# Reading a nanobody interface, one change at a time

The target is an iron-containing redox enzyme family protein from Pseudomonadota: MSNAFRRTGDLKSIGSYPVWLQRVVHETTPHKRRVVDHELFALMRDAKLPLPTLQRFLVGIWPTIEQFPRFMAMNLKKAGYGDGPGVDMARRYLIQNIRVEQKHAEHWATWSSAAGLTLNDLRTGSDIEELEALAHWCWYVCDRADLAVAVAATNYAVEGATGEWSCVVCSQDTYARSLPDDVRVPAMRWLKVHAEYDDTHPWEALDIVATLLGHAPSAREIAHVRQAIRTSYRYMELSLDSAMMASIHGTFDETASNSSTLGFDSLNVA

The starting binder is a 113-residue nanobody: DVQLQASGGGSVQAGGSLRLSCVASQNIFDKFPMGWYRQVPGSQRERVALIYRERIKYAGSVEGRFTISRDNAKNSIYLQMNNLKPEDSAVYYCRATYSKDYWGQGTQVTVSS

The predicted pose of the binder on its target:
Amino acid sequence: MSNAFRRTGDLKSIGSYPVWLQRVVHETTPHKRRVVDHELFALMRDAKLPLPTLQRFLVGIWPTIEQFPRFMAMNLKKAGYGDGPGVDMARRYLIQNIRVEQKHAEHWATWSSAAGLTLNDLRTGSDIEELEALAHWCWYVCDRADLAVAVAATNYAVEGATGEWSCVVCSQDTYARSLPDDVRVPAMRWLKVHAEYDDTHPWEALDIVATLLGHAPSAREIAHVRQAIRTSYRYMELSLDSAMMASIHGTFDETASNSSTLGFDSLNVA
Amino acid sequence: DVQLQASGGGSVQAGGSLRLSCVASQNIFDKFPMGWYRQVPGSQRERVALIYRERIKYAGSVEGRFTISRDNAKNSIYLQMNNLKPEDSAVYYCRATYSKDYWGQGTQVTVSS
């Protein structure tokens, strides 16, 4: 299908954005690196990720994948016609991207099928609750935050990091060649589509944020954007860490394994 | 190949403490899940504690009494075992999971009444 969203030009230089937003991007980049450079994706690229770990990842991320058009619809609800140039940009961007996203759940389900999972497995969900935290955060931020913060947290942060790690997996043919010939093309569709997105989608979202907030937002507005972006990356990281820590089969008591240390993920410390 | 060397076992009375160490032959600890397992003769090995990056999990039977930690500069993980009970007596193994499982040699922990 030729309806995939396509890059319409060169990437904007980070220097073309307001200084406050350049700082936000700079300050949140280490959190993005913990997601994009995560060993799970290097192992996947190299066809060395154990199948149970891949399956837990696919099941655990499914709620975010399947619901992402709804997150964008919640953001679209905030974008009244004629409410300003940033709002108008957001409305057009969200309408177009909701249309594009309709097939992405199907592509993920097809990938999951190649990994031995059924649609019922995806709908049943993960036995690892931490894998679902990202979807819960996306619901929360799209429900409670202003348009700029919600777009920054989801369309910029989650989509941007997703495009980048998809590029990592697709940077070699090794994973694709590990798949049976008869399912390889459809199983790789989700990854390849998202590897194409990483050059423009998050920068378009960043343009919307810049236009909504302008050159001199309040310190509180800047902190909200920064914190929401950081929170999205930290929940992505939590999902990846938790998939990698998946229980090895044995006599381990499942009721005994659910606690975290107090130092785990200080997202609520400002 | 990764080689793991576990040490620090011994005998202690109930209520006592021990600290186990596991040293890896390579810089692997911030890349792979690491953990401690234990085995009583005639039983399967059971997971005691797991660490990966900033994430830690414990078996319920040891939570609040045992602490897993990591020193990346020394390629080591540790298990601080406090308030030991006779049922904690076992051979303790460290483990690293990558594309396959790597196991250390066991170290015996014996807790007397």

The nanobody starts with CDR2 against a target helix bearing acidic E237 and D241 and hydrophobic L238, M244 and M245. CDR1 and CDR3 reach target E39 and L43 on another helix, while CDR3 and the framework also touch a loop carrying I248 and F252.

Nothing here is measured: the structures are computed, and each outcome reflects how a structure prediction model rates the variant's interface. Numbering runs sequentially along each chain, with no antibody scheme. Every change is to the nanobody, and each candidate is compared with the working design, the best so far.

## 1. What does Y52A do in CDR2?

Prediction: Y52A is far less likely to bind, by the model. The tyrosine lies against target H38, D241, M244 and M245, and with alanine there is no reliable bound structure. A methyl group probably cannot fill the space the ring occupies. Y52 stays.

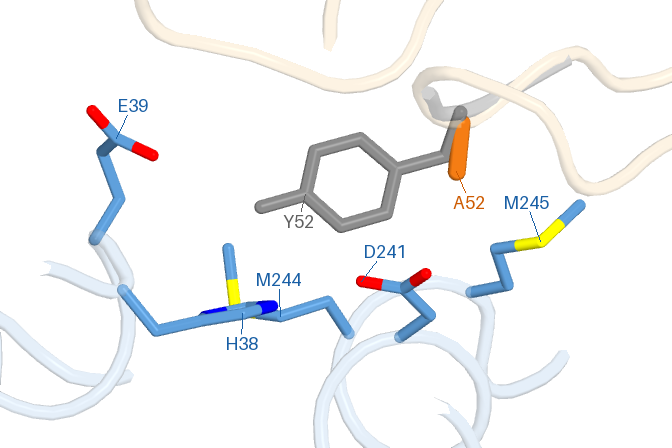
Y52A on the earlier pose, with the old side chain gray, the new one orange, and target H38, E39, D241, M244 and M245 blue. In every panel, a dashed line is a polar contact in that particular model; only those that persist from model to model count as bonds in the text.

## 2. How does T97S fare in CDR3?

Prediction: T97S is expected to be a stronger binder, and it becomes the working design. Serine touches target I248 just as threonine does, but the nanobody repositions. Its Y98 gains a hydrogen bond to target E39, while its A59 leaves target F252. The benefit may come from this new seating.

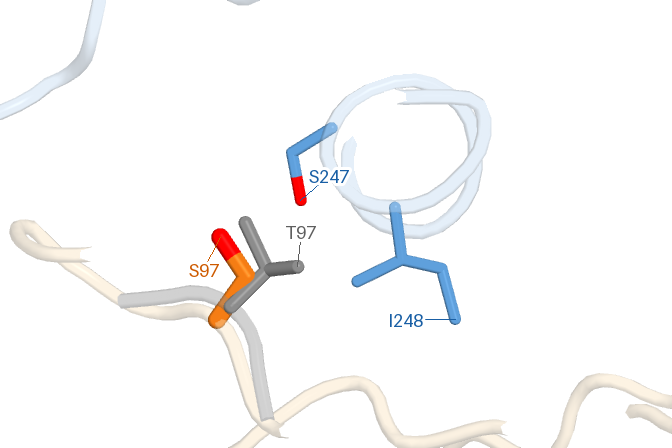
T97S near target S247 and I248.

## 3. What happens with L50V+K57N+Y98K?

Prediction: The model finds this candidate less likely to bind, so it is set aside. In CDR2, position 50 trades target H249 for M245 while keeping I248, and N57 only grazes the M245 that lysine rests on. In CDR3, K98 gives up tyrosine's hydrogen bond to target E39 and its packing with E39 and L43.

The shifted nanobody gains contacts with target L43 and F252 elsewhere, apparently too little to compensate.

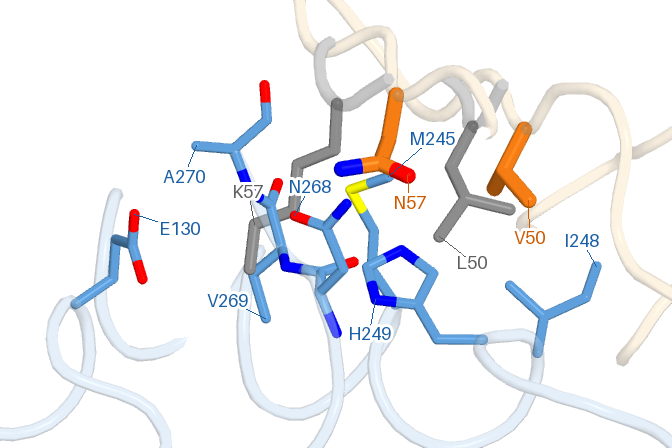
L50V+K57N with target E130, M245, I248 and H249.

## 4. Where does K31R+R53A+R95L lead?

Prediction: A much weaker binder is expected, and the working design stands. R31 in CDR1 gains a salt bridge to target E39, but A53 in CDR2 loses arginine's bridges to E237 and D241 and its hydrogen bond to the R34 backbone. L95 in CDR3 still touches target I248 but cannot hydrogen-bond to its backbone.

As the pose moves, nanobody E54 also loses its bridge to target R34. These polar losses are a plausible cause, though their shares cannot be separated.

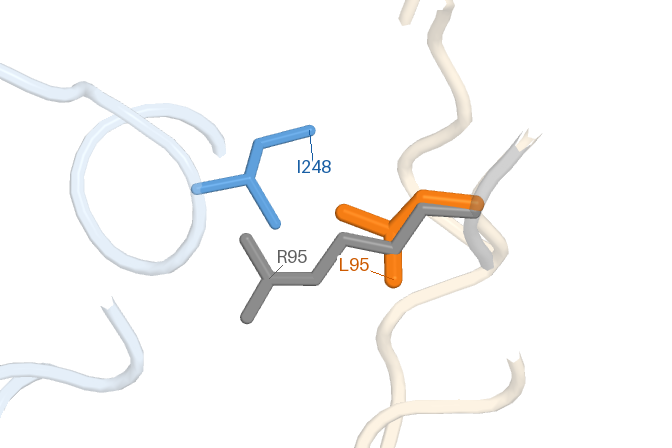
R95L beside target I248.

## 5. What about D30S+F32Y+P33V in CDR1?

Prediction: This combination is more likely to bind, by the model, and is carried forward. Positions 30 and 32 make no lasting target contact before or after, and V33 meets target M244 and I248 as proline does.

The nanobody does shift, giving its K57 a salt bridge to target E130. Replacing proline may let the loop settle differently, but this candidate cannot assign credit.

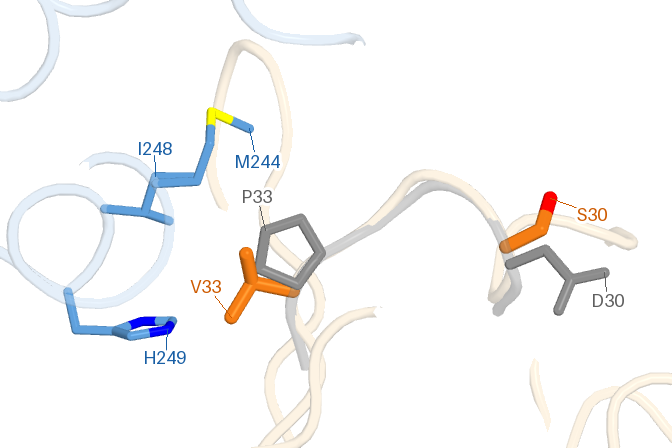
D30S+P33V with target M244, I248 and H249.

## 6. How does the model judge I51Y+E54D+S97Q?

Prediction: It expects a stronger binder, and all three changes join the working design. The local contacts do not explain why. In CDR2, Y51 merely brushes target M245, and D54 loses the salt bridge to R34 while sitting near the like charges of E237 and D241. In CDR3, Q97 lets go of target I248.

The gain may lie in the framework, which meets the target differently in the new pose. Nanobody Q44 rests on target T251, while R45 forms a backbone-to-backbone hydrogen bond with F252 and a salt bridge with E254.

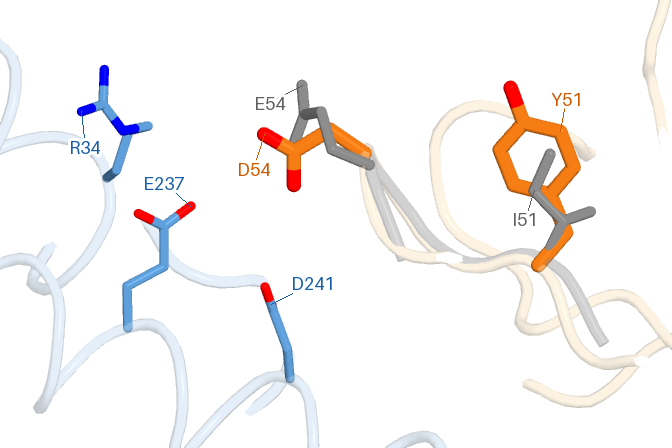
I51Y+E54D with target R34, E237 and D241.

## 7. What comes of R53Y+Y58L+S99A?

Prediction: Binding becomes far less likely, with the model unable to place the nanobody confidently. Beforehand, R53 bridges target E237 and D241, Y58 in CDR2 skims I248, and S99 in CDR3 touches K48. Removing the positive charge facing two acids is the likeliest problem, though it is not tested alone. The candidate is dropped.

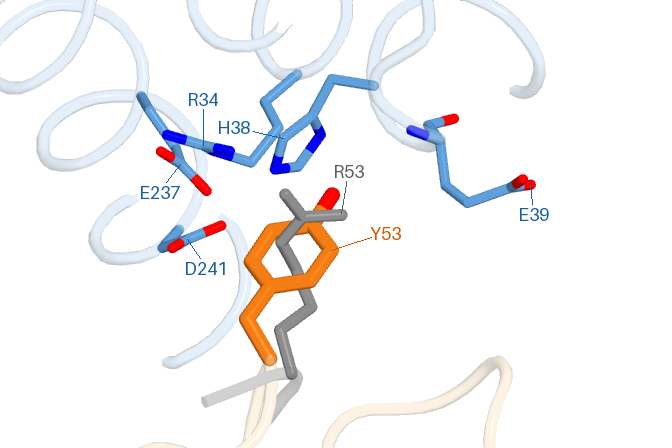
R53Y on the earlier pose, with target R34, H38, E237 and D241.

## 8. What is the effect of Y58F+Y98F+S99Y?

Prediction: The result is expected to bind much more weakly and is not kept. F58 still skims target I248, and Y99 still touches K48. F98 preserves the packing with target E39 and L43 but lacks the hydroxyl that hydrogen-bonds to E39. That bond is the clearest loss, although the bulk added at 99 could also matter.

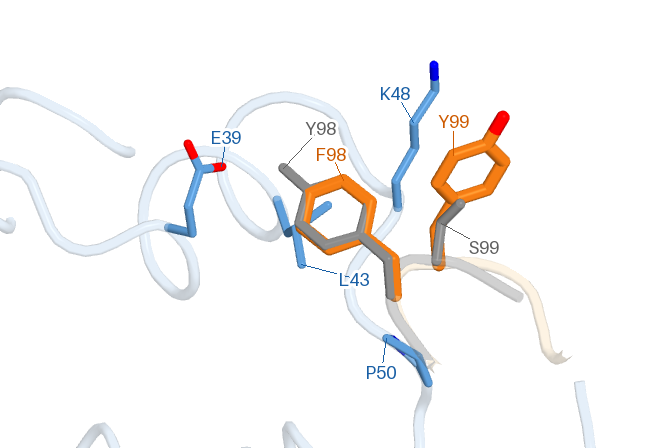
Y98F+S99Y with target E39, L43, K48 and P50.

## 9. What does V33P do in the current design?

Prediction: Restoring proline makes binding far less likely, by the model. Valine now contacts both target M244 and M245, whereas proline reaches only M244. The pose shifts, nanobody L50 comes off M245, and R45 loses its links to target F252 and E254.

This single change shows that valine matters in this background, perhaps by seating the nanobody so that distant contacts can form. V33 stays.

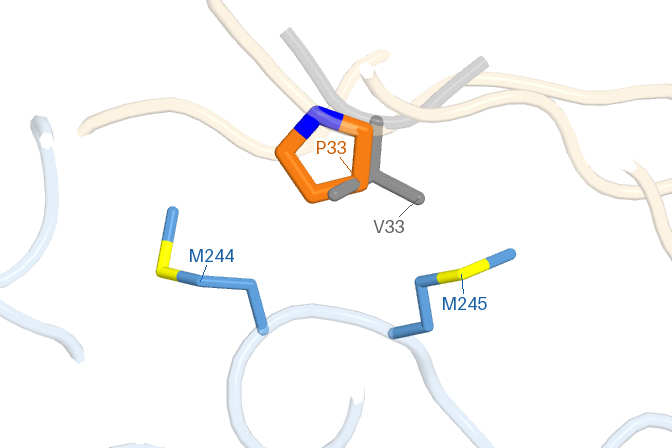
V33P beside target M244 and M245.

## 10. How does Y52D+R55L+Y98F turn out?

Prediction: A far weaker binder is expected, with no dependable pose, so nothing carries over. D52 replaces a well-packed ring with a negative charge where target D241 is a neighbor. L55, also in CDR2, cannot make arginine's salt bridge to D241, and F98 lacks the hydroxyl that bonds to target E39. Any of these could contribute.

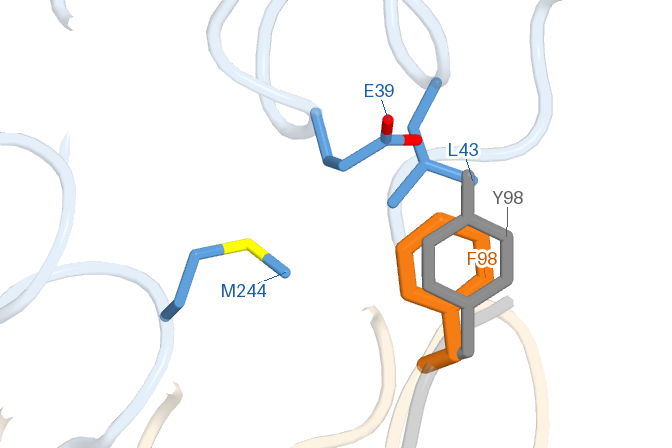
Y98F on the earlier pose, with target E39, L43 and M244.

## 11. What follows from F29S+V33P+R55N?

Prediction: The model rates this candidate much less likely to bind, and it is discarded. Position 29 in CDR1 has no stable target contact either way, and P33 again misses target M245. N55 keeps M245 but loses L238, and its salt bridge to D241 becomes a hydrogen bond. Nanobody K57 also loses its bond to the target A246 backbone.

Since V33P is costly alone, the cost of R55N remains unknown.

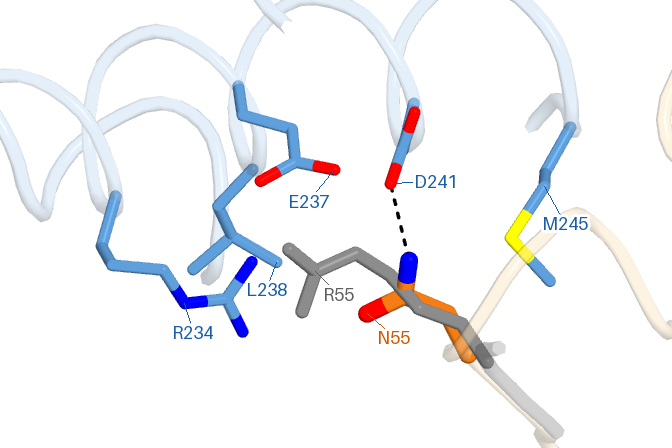
R55N with target L238, D241 and M245.

## 12. How about R53K+S99R+D101P?

Prediction: Expected binding is much weaker, leaving the working design unchanged. K53 keeps the bridge to target D241 but exchanges E237 for E39 and a hydrogen bond to H38. R99 adds contact with target L43 while bringing a positive charge close to K48. Position 101 in CDR3 only grazes target S257 either way.

Repulsion at 99, the redirected charge at 53, or a proline-stiffened loop could each be responsible.

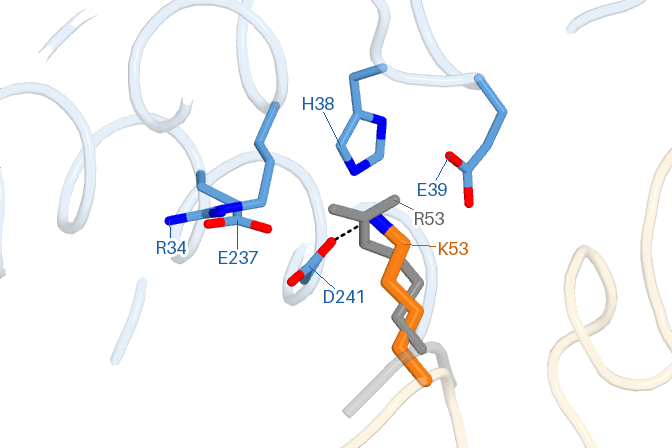
R53K among target H38, E39, E237 and D241.

## 13. What does K100R do in CDR3?

Prediction: K100R is about as likely to bind as the working design, by the model. Neither side chain holds a steady contact with the target, and the charge is preserved, which fits the flat result. K100 is retained.

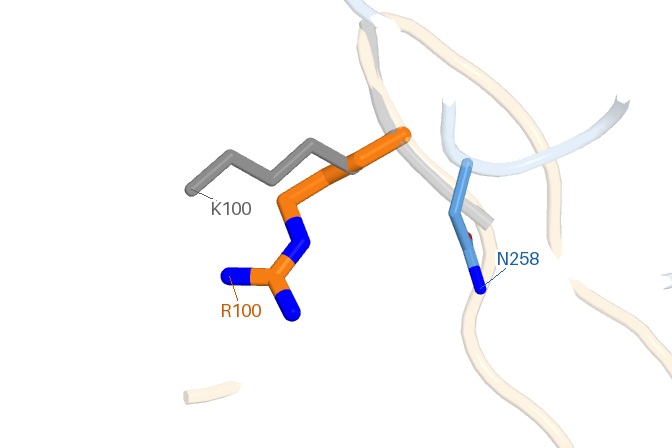
K100R with target N258.

## 14. How does Y52L compare?

Prediction: Y52L is expected to be a much weaker binder and is not adopted. Leucine keeps contact with target D241, M244 and M245 but misses H38, and nanobody K57 loses its hydrogen bond to the target A246 backbone. Together with the alanine result, this suggests that the spot needs tyrosine's reach and shape as well as hydrophobicity.

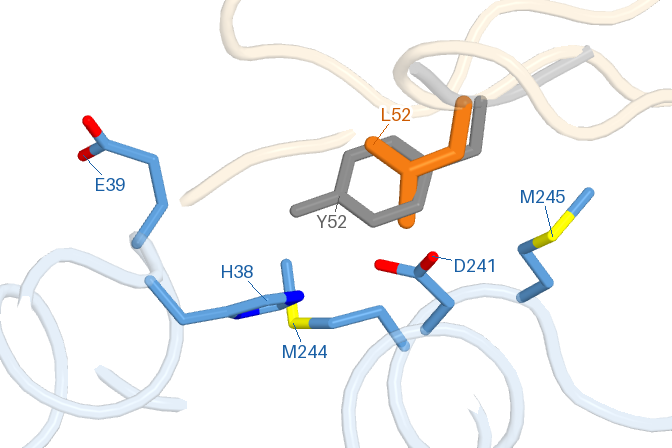
Y52L with target H38, D241, M244 and M245.

## 15. What is the outcome of R95K?

Prediction: Expected binding is essentially unchanged, and R95 stays. In the current pose, arginine and lysine both lie against target F252. A long, positively charged side chain seems sufficient, with no apparent need for arginine's particular tip.

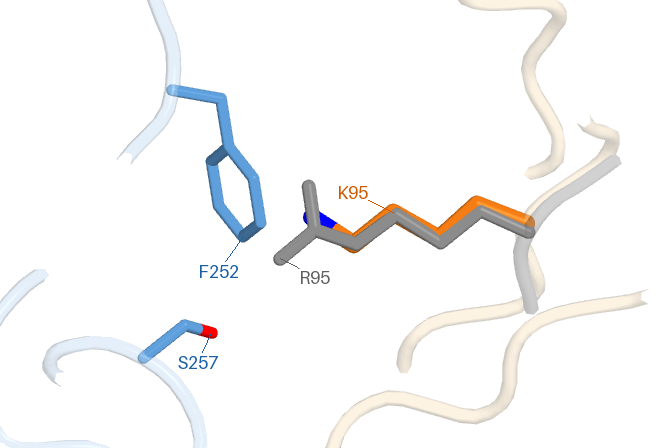
R95K with target F252 and S257.

## 16. What does K31L+R95P+Y98V bring?

Prediction: By the model, this candidate is far less likely to bind, and it is left behind. L31 hardly reaches target E39, P95 loses F252, and V98 keeps L43 but loses both packing and hydrogen bonding with E39.

The nanobody also moves, breaking the framework contacts from Q44 and R45 to target T251, F252 and E254. Loosening both the E39 and F252 regions probably explains the drop.

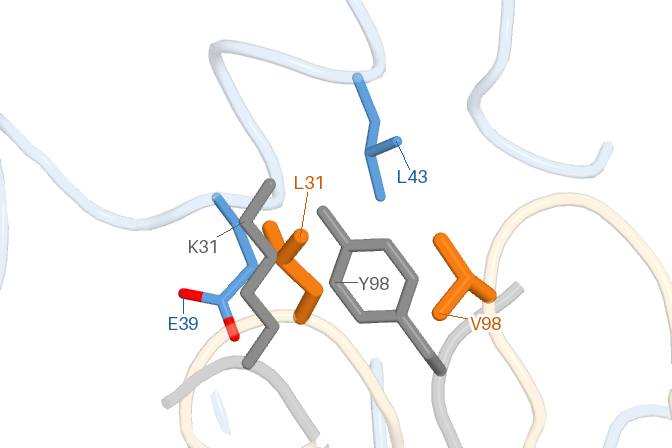
K31L+Y98V beside target E39 and L43.

## What the predictions favor

The best design overall is candidate 6: DVQLQASGGGSVQAGGSLRLSCVASQNIFSKYVMGWYRQVPGSQRERVALYYRDRIKYAGSVEGRFTISRDNAKNSIYLQMNNLKPEDSAVYYCRAQYSKDYWGQGTQVTVSS

It differs from the start by D30S+F32Y+P33V+I51Y+E54D+T97Q. Its modelled interface is confident, and it is expected to be a far stronger binder than the starting nanobody.

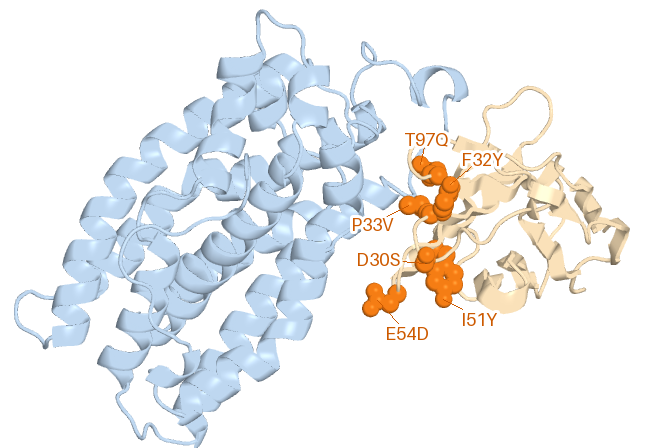
The final complex, with the target pale blue, the nanobody pale orange, and side chains that differ from the start as orange spheres.

The predictions favor shape-matched packing around target M244 and M245. Single changes support tyrosine at nanobody position 52, where it also reaches H38, and valine over proline at 33. Nanobody L50 and K57 extend this patch to target I248, with K57 also bridging to E130.

Evidence from combined changes is less direct, but it favors arginines at 53 and 55 facing target E237 and D241, and tyrosine at 98 to cover L43 and hydrogen-bond to E39.

The framework takes part too. Nanobody Y37, R47 and W103 pack against target F252, while R45 binds its backbone and pairs with E254. Position 95 joins them and accepts arginine or lysine, as does the non-contacting position 100.

The predictions argue against smaller side chains at 52 and proline at 33. More tentatively, they warn against removing the positive charges at 53 and 55, losing the hydroxyl at 98, or placing a positive charge beside target K48.